# Swaps in a minibinder against an Aha1-like domain protein

The target was an Actinomycetes protein containing an Activator of Hsp90 ATPase homologue 1/2-like (Aha1-like) C-terminal domain. Its site spanned helices, strands and loops, mixing aromatic and aliphatic side chains with several acidic ones.

Target sequence: MEIGSISRTYDGRVALRFERSFPHPPEKVWRVLTDPQHLRAWFPADVEFALTPGATLEFRSTQEQTRRFGLPEGHTSMGSVLTVRPARILEYLWDTDVLHWELTPDGSGGCWLTLTHTTDDEEDALAHGAAWHAGFEVVEAQLEERPVDWSIWDRAAELSTHYQGSSG

Starting minibinder, 71 residues: VRRRRGEAITLRELAAEYVRTRPRTVWFAVRDEDGTRPLYAVRVPDGTPYLLSLKQLVALEVVAAALEARQ

The predicted pose of the binder on its target:
């Protein structure tokens, strides 16, 4: 699966867009995107769960991040929920970044997933793209009930080197 | 080629310095009085702290791991 596409928004920000097809109904994929136990396996932060427009979100370092980065425990960054349409749209802020998730039924029992991640720096967007790609591989494994016995960080690092070669 | 101005640094430049830091230590730089934005101070070999959000730290770690994997 290729890393997503990057574009500029009208206000000069960077938008990274990922598209992925899953042979699973939108409701099942929605649970992987929103349930804290699923999120802990793949999302690059431990997310405080509240799915109500206007609600505050807390993004904490995960246990793996704490170990890898040598972090003191218990630190959070904040966000807020912008849009919730169950099994269809989840949009929220993480600091100033906008994450827009969209699920569309495909007419055959599966769904299309689109992530649009809007941020300020292209290099950050490319690195996050590798992290999202590795995360989607874990999401796919969860949907298929397959074990994940690899490091998402090692996989993201592998994926990111392809962008370094292409930008050169 | 990206130009660096004063204390600005690109992600690739920061990652290159970060992988040379031992032990890798990140401090939690606490928000200001009205702040709800925790920041992480990343140390590079010359001791300069760079303040990053969690998502910027994720980006840094991805690039740093890629640099180390090429060893």
């Amino acid at each position: 699966m290729e890393i997503g596409s990057i574009s500029r928004t009208y206000d000069g920000r960077v938008a990274l867009r990922f598209e992925r097809s899953f042979p699973h109904p939108p409701e099942k994929v929605w649970r992987v995107l929103t349930d804290p136990q699923h999120l802990r396996a793949w999302f690059p932060a431990d997310v405080e769960f509240a799915l109500t427009p206007g609600a505050t979100l807390e993004f904490r370092s995960t246990q793996e991040q704490t170990r890898r980065f040598g972090l003191p425990e218990g630190h959070t960054s904040m966000g807020s929920v912008l849009t919730v349409r169950p099994a269809r749209i989840l949009e929220y802020l993480w600091d100033t970044d906008v994450l827009h998730w969209e699920l569309t039924p495909d007419g055959s029992g599966g769904c299309w997933l689109t992530l649009t991640h809007t941020t300020d720096d292209e290099e950050d967007a490319l690195a996050h793209g590798a992290a999202w790609h590795a995360g989607f591989e874990v999401v796919e494994a969860q949907l298929e009930e397959r074990p994940v016995d690899w490091s998402i960080w090692d996989r993201a690092a592998e994926l990111s080197t392809h962008y370094q070669g292409s930008s050169g | 080629v990206r130009r660096r101005r004063g204390e600005a640094i690109t992600l690739r430049e920061l990652a290159a310095e970060y992988v040379r830091t031992r032990p890798r230590t990140v401090w939690f730089a606490v928000r200001d009085e009205d702040g709800t934005r925790p920041l992480y101070a990343v140390r590079v070999p010359d001791g300069t702290p760079y303040l990053l959000s969690l998502k910027q730290l994720v980006a840094l770690e991805v690039v740093a791991a890629a640099l180390e994997a090429r060893q």

All structures and binding outcomes here were in silico predictions, judged by a model's score for the interface rather than measured. Each trial applied swaps to the running best binder, initially the starting design.

## Trial 1: alanine 65 to tryptophan

Ala65, in the binder's second helix, lay just within reach of target Arg68 and Ala157. With tryptophan there, computed binding went down. The complex could not be modelled reliably, so crowding by the large ring was only a possible explanation.

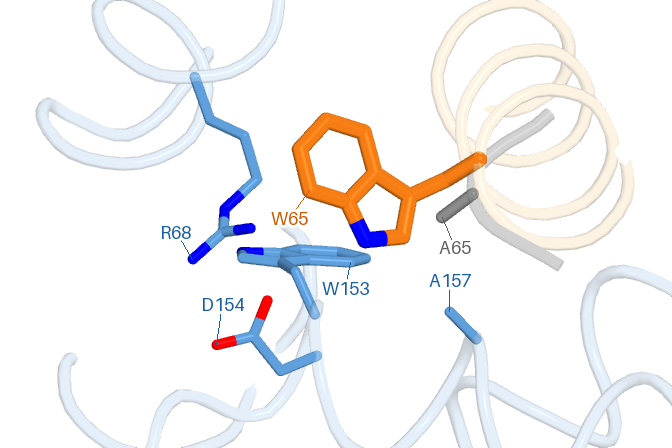
Alanine 65 to tryptophan near target Arg68, Trp153 and Ala157, with the old side chain gray, the new one orange and target residues blue. Here and below, any dashes link polar atoms that lie close in one sampled model; a bond that most other predictions lack is treated as absent in the text.

## Trial 2: tyrosine 40 to threonine, leucine 54 to phenylalanine, valine 62 to phenylalanine

Tyr40, in the binder's third strand, rested on target Leu71 and His75. In its second helix, Leu54 met target Ser61 and Trp94, and Val62 met target Trp153 and Ala156. The variant came out level in the prediction. Both phenylalanines touched more of the target, while Thr40 kept only target His75. The extra contact brought no net benefit.

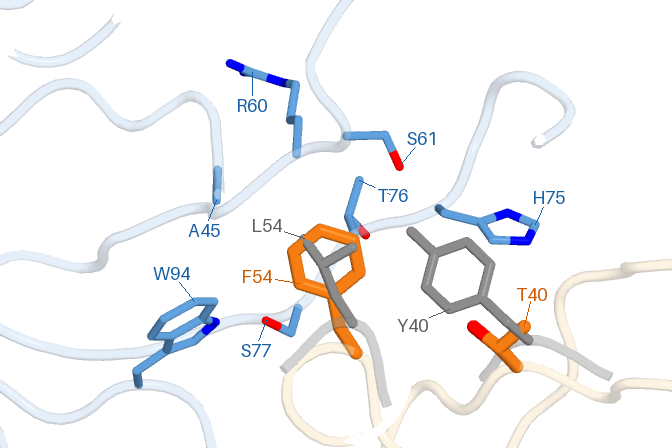
Leucine 54 to phenylalanine and tyrosine 40 to threonine, with target Ser61, His75 and Trp94.

## Trial 3: leucine 11 to arginine, arginine 12 to asparagine, tyrosine 40 to glutamine

In the binder's first helix, Leu11 lay against target Glu123 and made a backbone hydrogen bond to it, while Arg12 grazed target Glu123 and Gln164. Binder Tyr40 contacted target Leu71 and His75. Computed binding hardly moved. Arg11 formed a salt bridge with target Asp124, Asn12 had no steady partner, and Gln40 met target Pro72 and His75. Binder Lys55 lost its bridge to target Asp95, perhaps offsetting the new one.

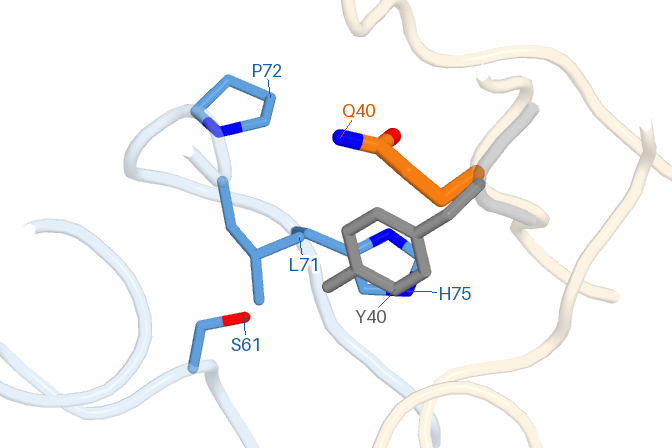
Tyrosine 40 to glutamine, with target Leu71, Pro72 and His75.

## Trial 4: leucine 11 to tyrosine, phenylalanine 28 to tryptophan, proline 38 to asparagine

Binder Leu11 touched target Glu123, while Phe28 and Pro38, in the binder's second and third strands, touched target His75 and Thr76 respectively. This combination was inferior by the score. No dependable binding arrangement emerged. Added bulk or the loss of proline's rigidity may have mattered, but no single swap could be blamed.

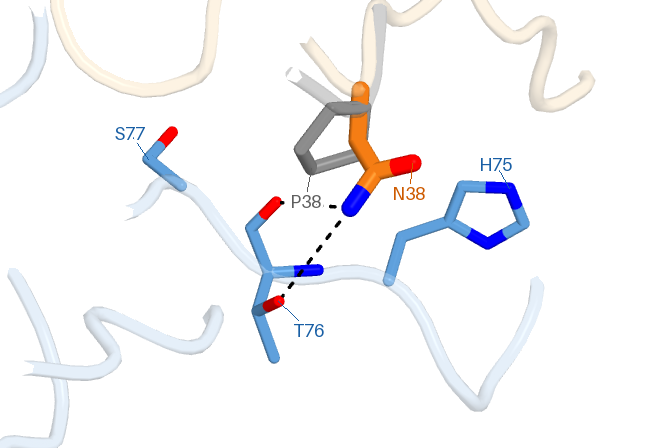
Proline 38 to asparagine, with target His75, Thr76 and Ser77.

## Trial 5: phenylalanine 28 to valine, tyrosine 40 to histidine, leucine 57 to glutamine

All three binder residues faced one target loop: Phe28 at its His75, Leu57 of the second helix at its Leu71, and Tyr40 at both. The prediction was essentially unchanged. Val28 only brushed target Pro72, His40 hydrogen-bonded to target His75, and Gln57 still reached target Leu71. This loop apparently tolerated some polar partners.

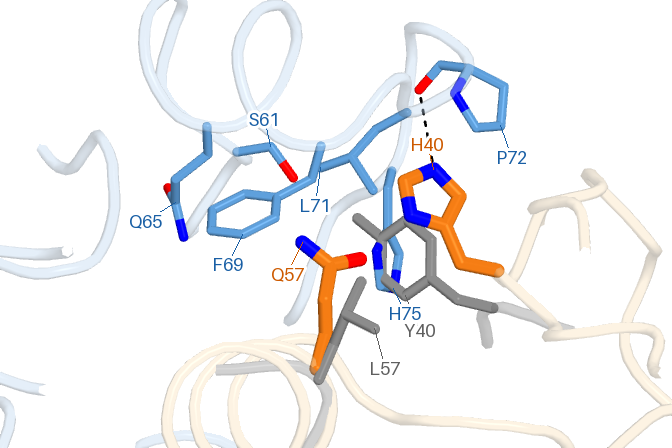
Tyrosine 40 to histidine and leucine 57 to glutamine, with target Leu71, Pro72 and His75.

## Trial 6: threonine 10 to lysine, leucine 11 to histidine, leucine 54 to serine

Binder loop residue Thr10 skimmed target Glu123, Leu11 leaned on it, and Leu54 sat against target Ser61 and Trp94. The variant roughly tied with the running best, still the starting design. Lys10 paired with target Glu123, His11 hydrogen-bonded to target Asp124, and Ser54 did so to target Ser77 and Trp94. These gains may have been balanced by binder Lys55 losing target Trp94 and Asp95.

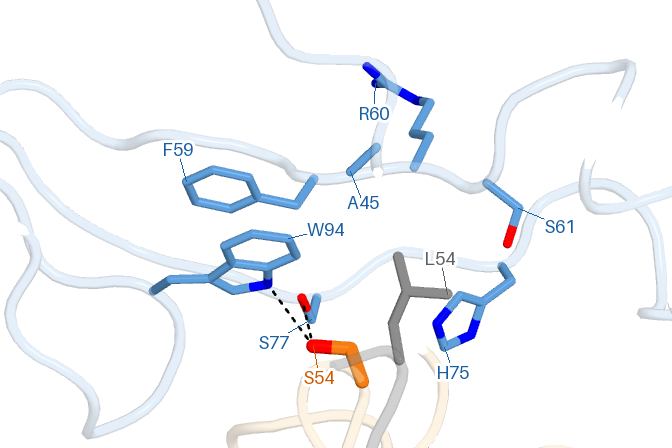
Leucine 54 to serine, with target Ser61, Ser77 and Trp94.

## Trial 7: leucine 54 to glycine

This swap removed the binder side chain lying against target Ser61 and Trp94. Computed binding went up, and Gly54 was carried forward. Glycine only grazed target Ser77 and Trp94, but binder Tyr18 and Arg22 gained hydrogen bonds to the target backbone at Phe69 and Arg68, and binder Arg37 bridged to target Asp95. Although some contacts were lost, having no side chain here may have let the binder settle more favorably.

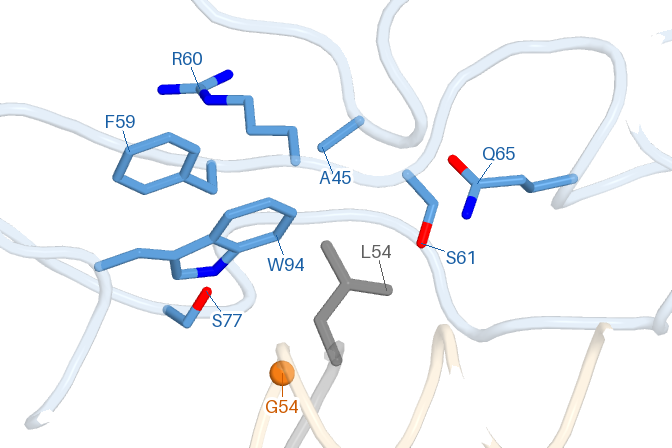
Leucine 54 to glycine, with target Ser61, Ser77 and Trp94.

## Trial 8: lysine 55 to proline

Lys55, near the start of the binder's second helix, formed a salt bridge with target Asp97. Proline came out ahead in the prediction and joined the running best. Its ring lay against target Trp94 and Asp97, and its backbone hydrogen-bonded to target His128. Binder Leu39 also gained a backbone bond to target His75. Proline often suits a helix's first turn, and its rigidity and packing plausibly outweighed the lost charge pair.

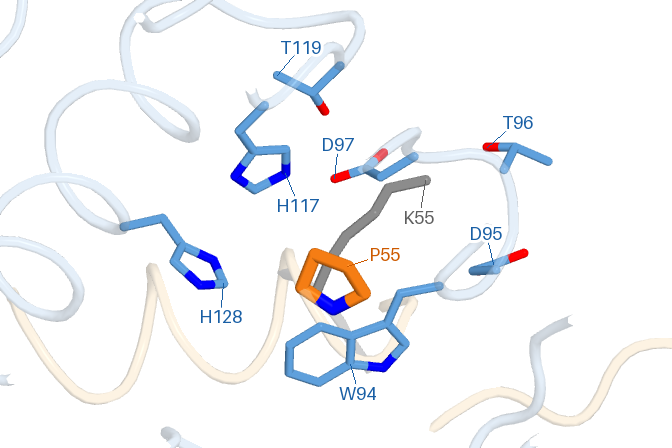
Lysine 55 to proline, with target Trp94, Asp97 and His128.

## Trial 9: tryptophan 27 to isoleucine

Trp27, in the binder's second strand, covered target Leu71 and Pro72 and hydrogen-bonded to the backbone of target Phe69. Isoleucine was superior by the score and was kept. It retained only target Leu71, so the contacts did not explain the gain. The preference of β-branched residues for strands might have contributed.

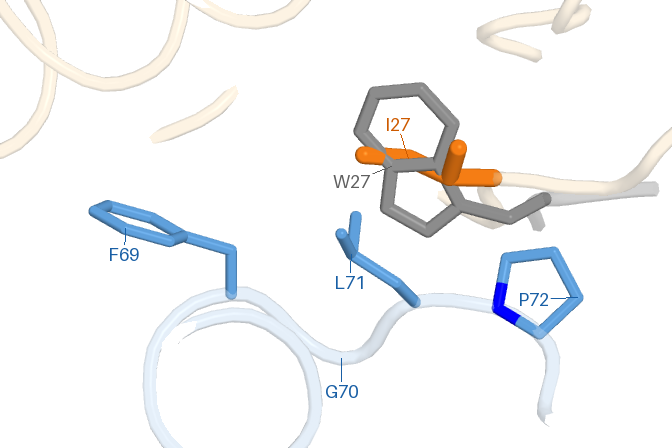
Tryptophan 27 to isoleucine, with target Phe69, Leu71 and Pro72.

## Trial 10: alanine 8 to glycine

Ala8 sat in a binder loop without lasting target contact. Computed binding held steady, and alanine stayed. Glycine found no partner either, and losing a backbone hydrogen bond between binder Val1 and target Asp121 seemed to matter little.

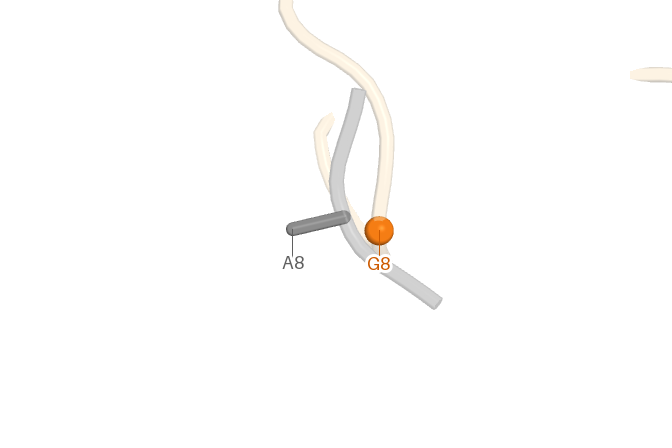
Alanine 8 to glycine, with no target residue near enough to draw.

## Trial 11: valine 58 to isoleucine

Val58, in the binder's second helix, nestled among target Pro44, Trp94, His128 and Trp153. The swap came out neither ahead nor behind in the prediction and was not kept. Isoleucine touched the same residues, suggesting that this largely aromatic pocket accepted an extra carbon without rewarding it.

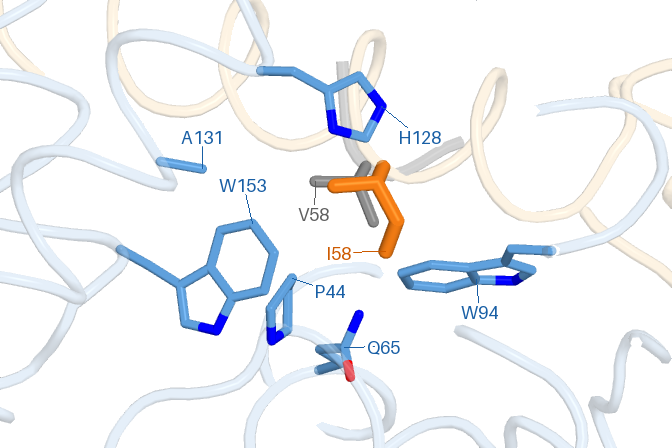
Valine 58 to isoleucine, with target Pro44, Trp94, His128 and Trp153.

## Trial 12: leucine 57 to isoleucine, glutamate 61 to leucine, alanine 64 to valine

Along the binder's second helix, Leu57 touched target Leu71, Glu61 hydrogen-bonded to target Gln65 and lay against target Phe69 and Trp153, and Ala64 had no steady partner. The variant was comparable by the score, leaving the running best in place. Ile57 and Leu61 preserved the packing, with Leu61 adding target Leu71, and Val64 reached target Phe69. Added nonpolar contact may have merely compensated for the lost hydrogen bond.

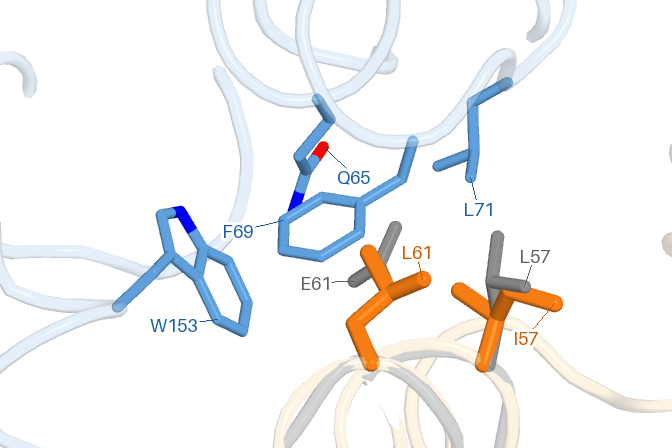
Glutamate 61 to leucine and leucine 57 to isoleucine, with target Gln65, Phe69, Leu71 and Trp153.

## Trial 13: arginine 5 to leucine, valine 30 to alanine, proline 49 to glutamate

Binder Arg5 lay in a loop, Val30 in the second strand and Pro49 in the fourth, none consistently touching the target. Together the swaps sent computed binding up, and all were carried forward. Leu5 brushed target Asp124, Ala30 brushed target His75, and Glu49 remained unengaged. Elsewhere, binder Arg22 settled against target Phe69 and binder Ala29 against target Pro72. An indirect adjustment of the fold was plausible, though no swap could be credited alone.

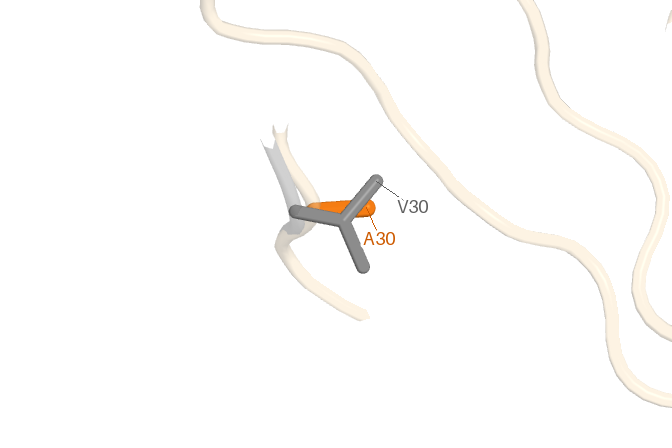
Valine 30 to alanine, with no target residue near enough to draw.

## Trial 14: phenylalanine 28 to glutamate

By now, binder Phe28 made only glancing contact with target Pro72. Glutamate left computed binding about where it was and was not adopted. It grazed the same proline, while binder Tyr40 lost a hydrogen bond to target Ser61. The position was probably too peripheral for its chemistry to matter much.

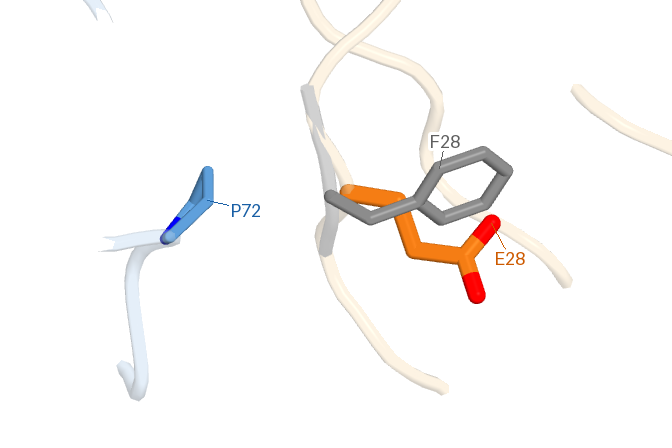
Phenylalanine 28 to glutamate, with target Pro72.

## Trial 15: tyrosine 18 to phenylalanine, isoleucine 27 to aspartate, arginine 37 to lysine

Tyr18, in the binder's first helix, hydrogen-bonded to the backbone of target Phe69. Binder Ile27 rested on target Leu71, and binder loop residue Arg37 paired with target Asp95. The variant came out behind in the prediction and was dropped. Phe18 touched target Phe69 but lacked the bonding hydroxyl, Asp27 only skimmed target Pro72, and Lys37 made no salt bridge. Binder Arg22 also lost its hold on target Arg68 and Phe69. Any of these losses could have contributed.

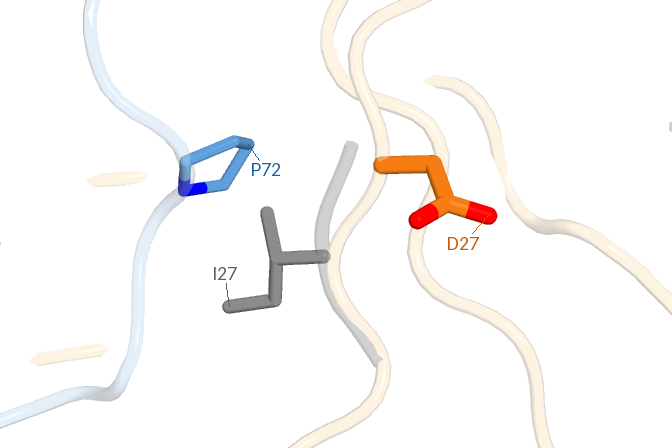
Isoleucine 27 to aspartate near target Pro72, with the old binder laid onto the new pose.

## Trial 16: serine 53 to threonine

Ser53, in the loop before the binder's second helix, lay against target Asp95. The score scarcely separated the two designs, so serine remained. Threonine kept the contact, while target Asp95 gained a backbone hydrogen bond from binder Gly54 and lost its bridge to binder Arg37, possibly an even trade.

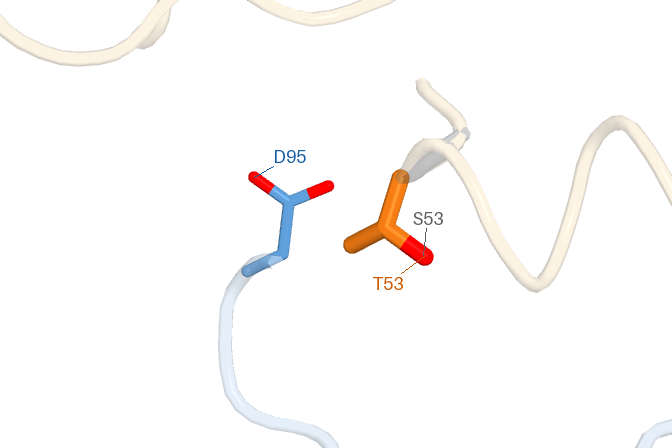
Serine 53 to threonine, with target Asp95.

## The overall best design

The best design came from trial 13 and carried Leu5, Ile27, Ala30, Glu49, Gly54 and Pro55. It was far superior to the start by the score, and its interface was predicted with confidence.

Final sequence: VRRRLGEAITLRELAAEYVRTRPRTVIFAARDEDGTRPLYAVRVPDGTEYLLSGPQLVALEVVAAALEARQ

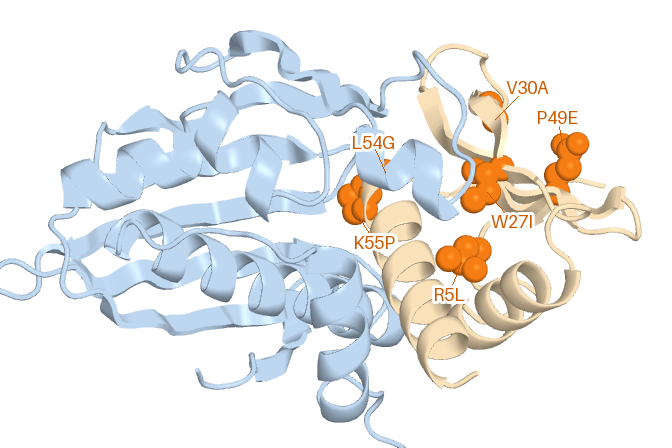
The whole final complex, with the target pale blue, the binder pale orange and side chains that differ from the start as orange spheres.

## What the predictions favored

The binder's second helix carried much of the modelled interface. The predictions favored glycine at 54 and proline at 55, beside target Trp94, followed by valine or isoleucine at 58 for the aromatic pocket. Nonpolar Val62 covered target Trp153 and nearby alanines, while position 61 reached target Phe69 and Trp153 as either glutamate or leucine.

Around the target's Arg68 to His75 segment, isoleucine was preferred to tryptophan at binder position 27. Binder Tyr18 and Arg22 donated hydrogen bonds to that segment's backbone, and elsewhere binder Arg37 supplied a positive partner for target Asp95. Binder positions 28, 40 and 57 tolerated varied side chains.

The predictions argued against tryptophan at binder position 65, the combination of Tyr11, Trp28 and Asn38, and the combination of Phe18, Asp27 and Lys37. Enlarging side chains simply to add contacts was not favored: every single swap that raised computed binding made its residue smaller.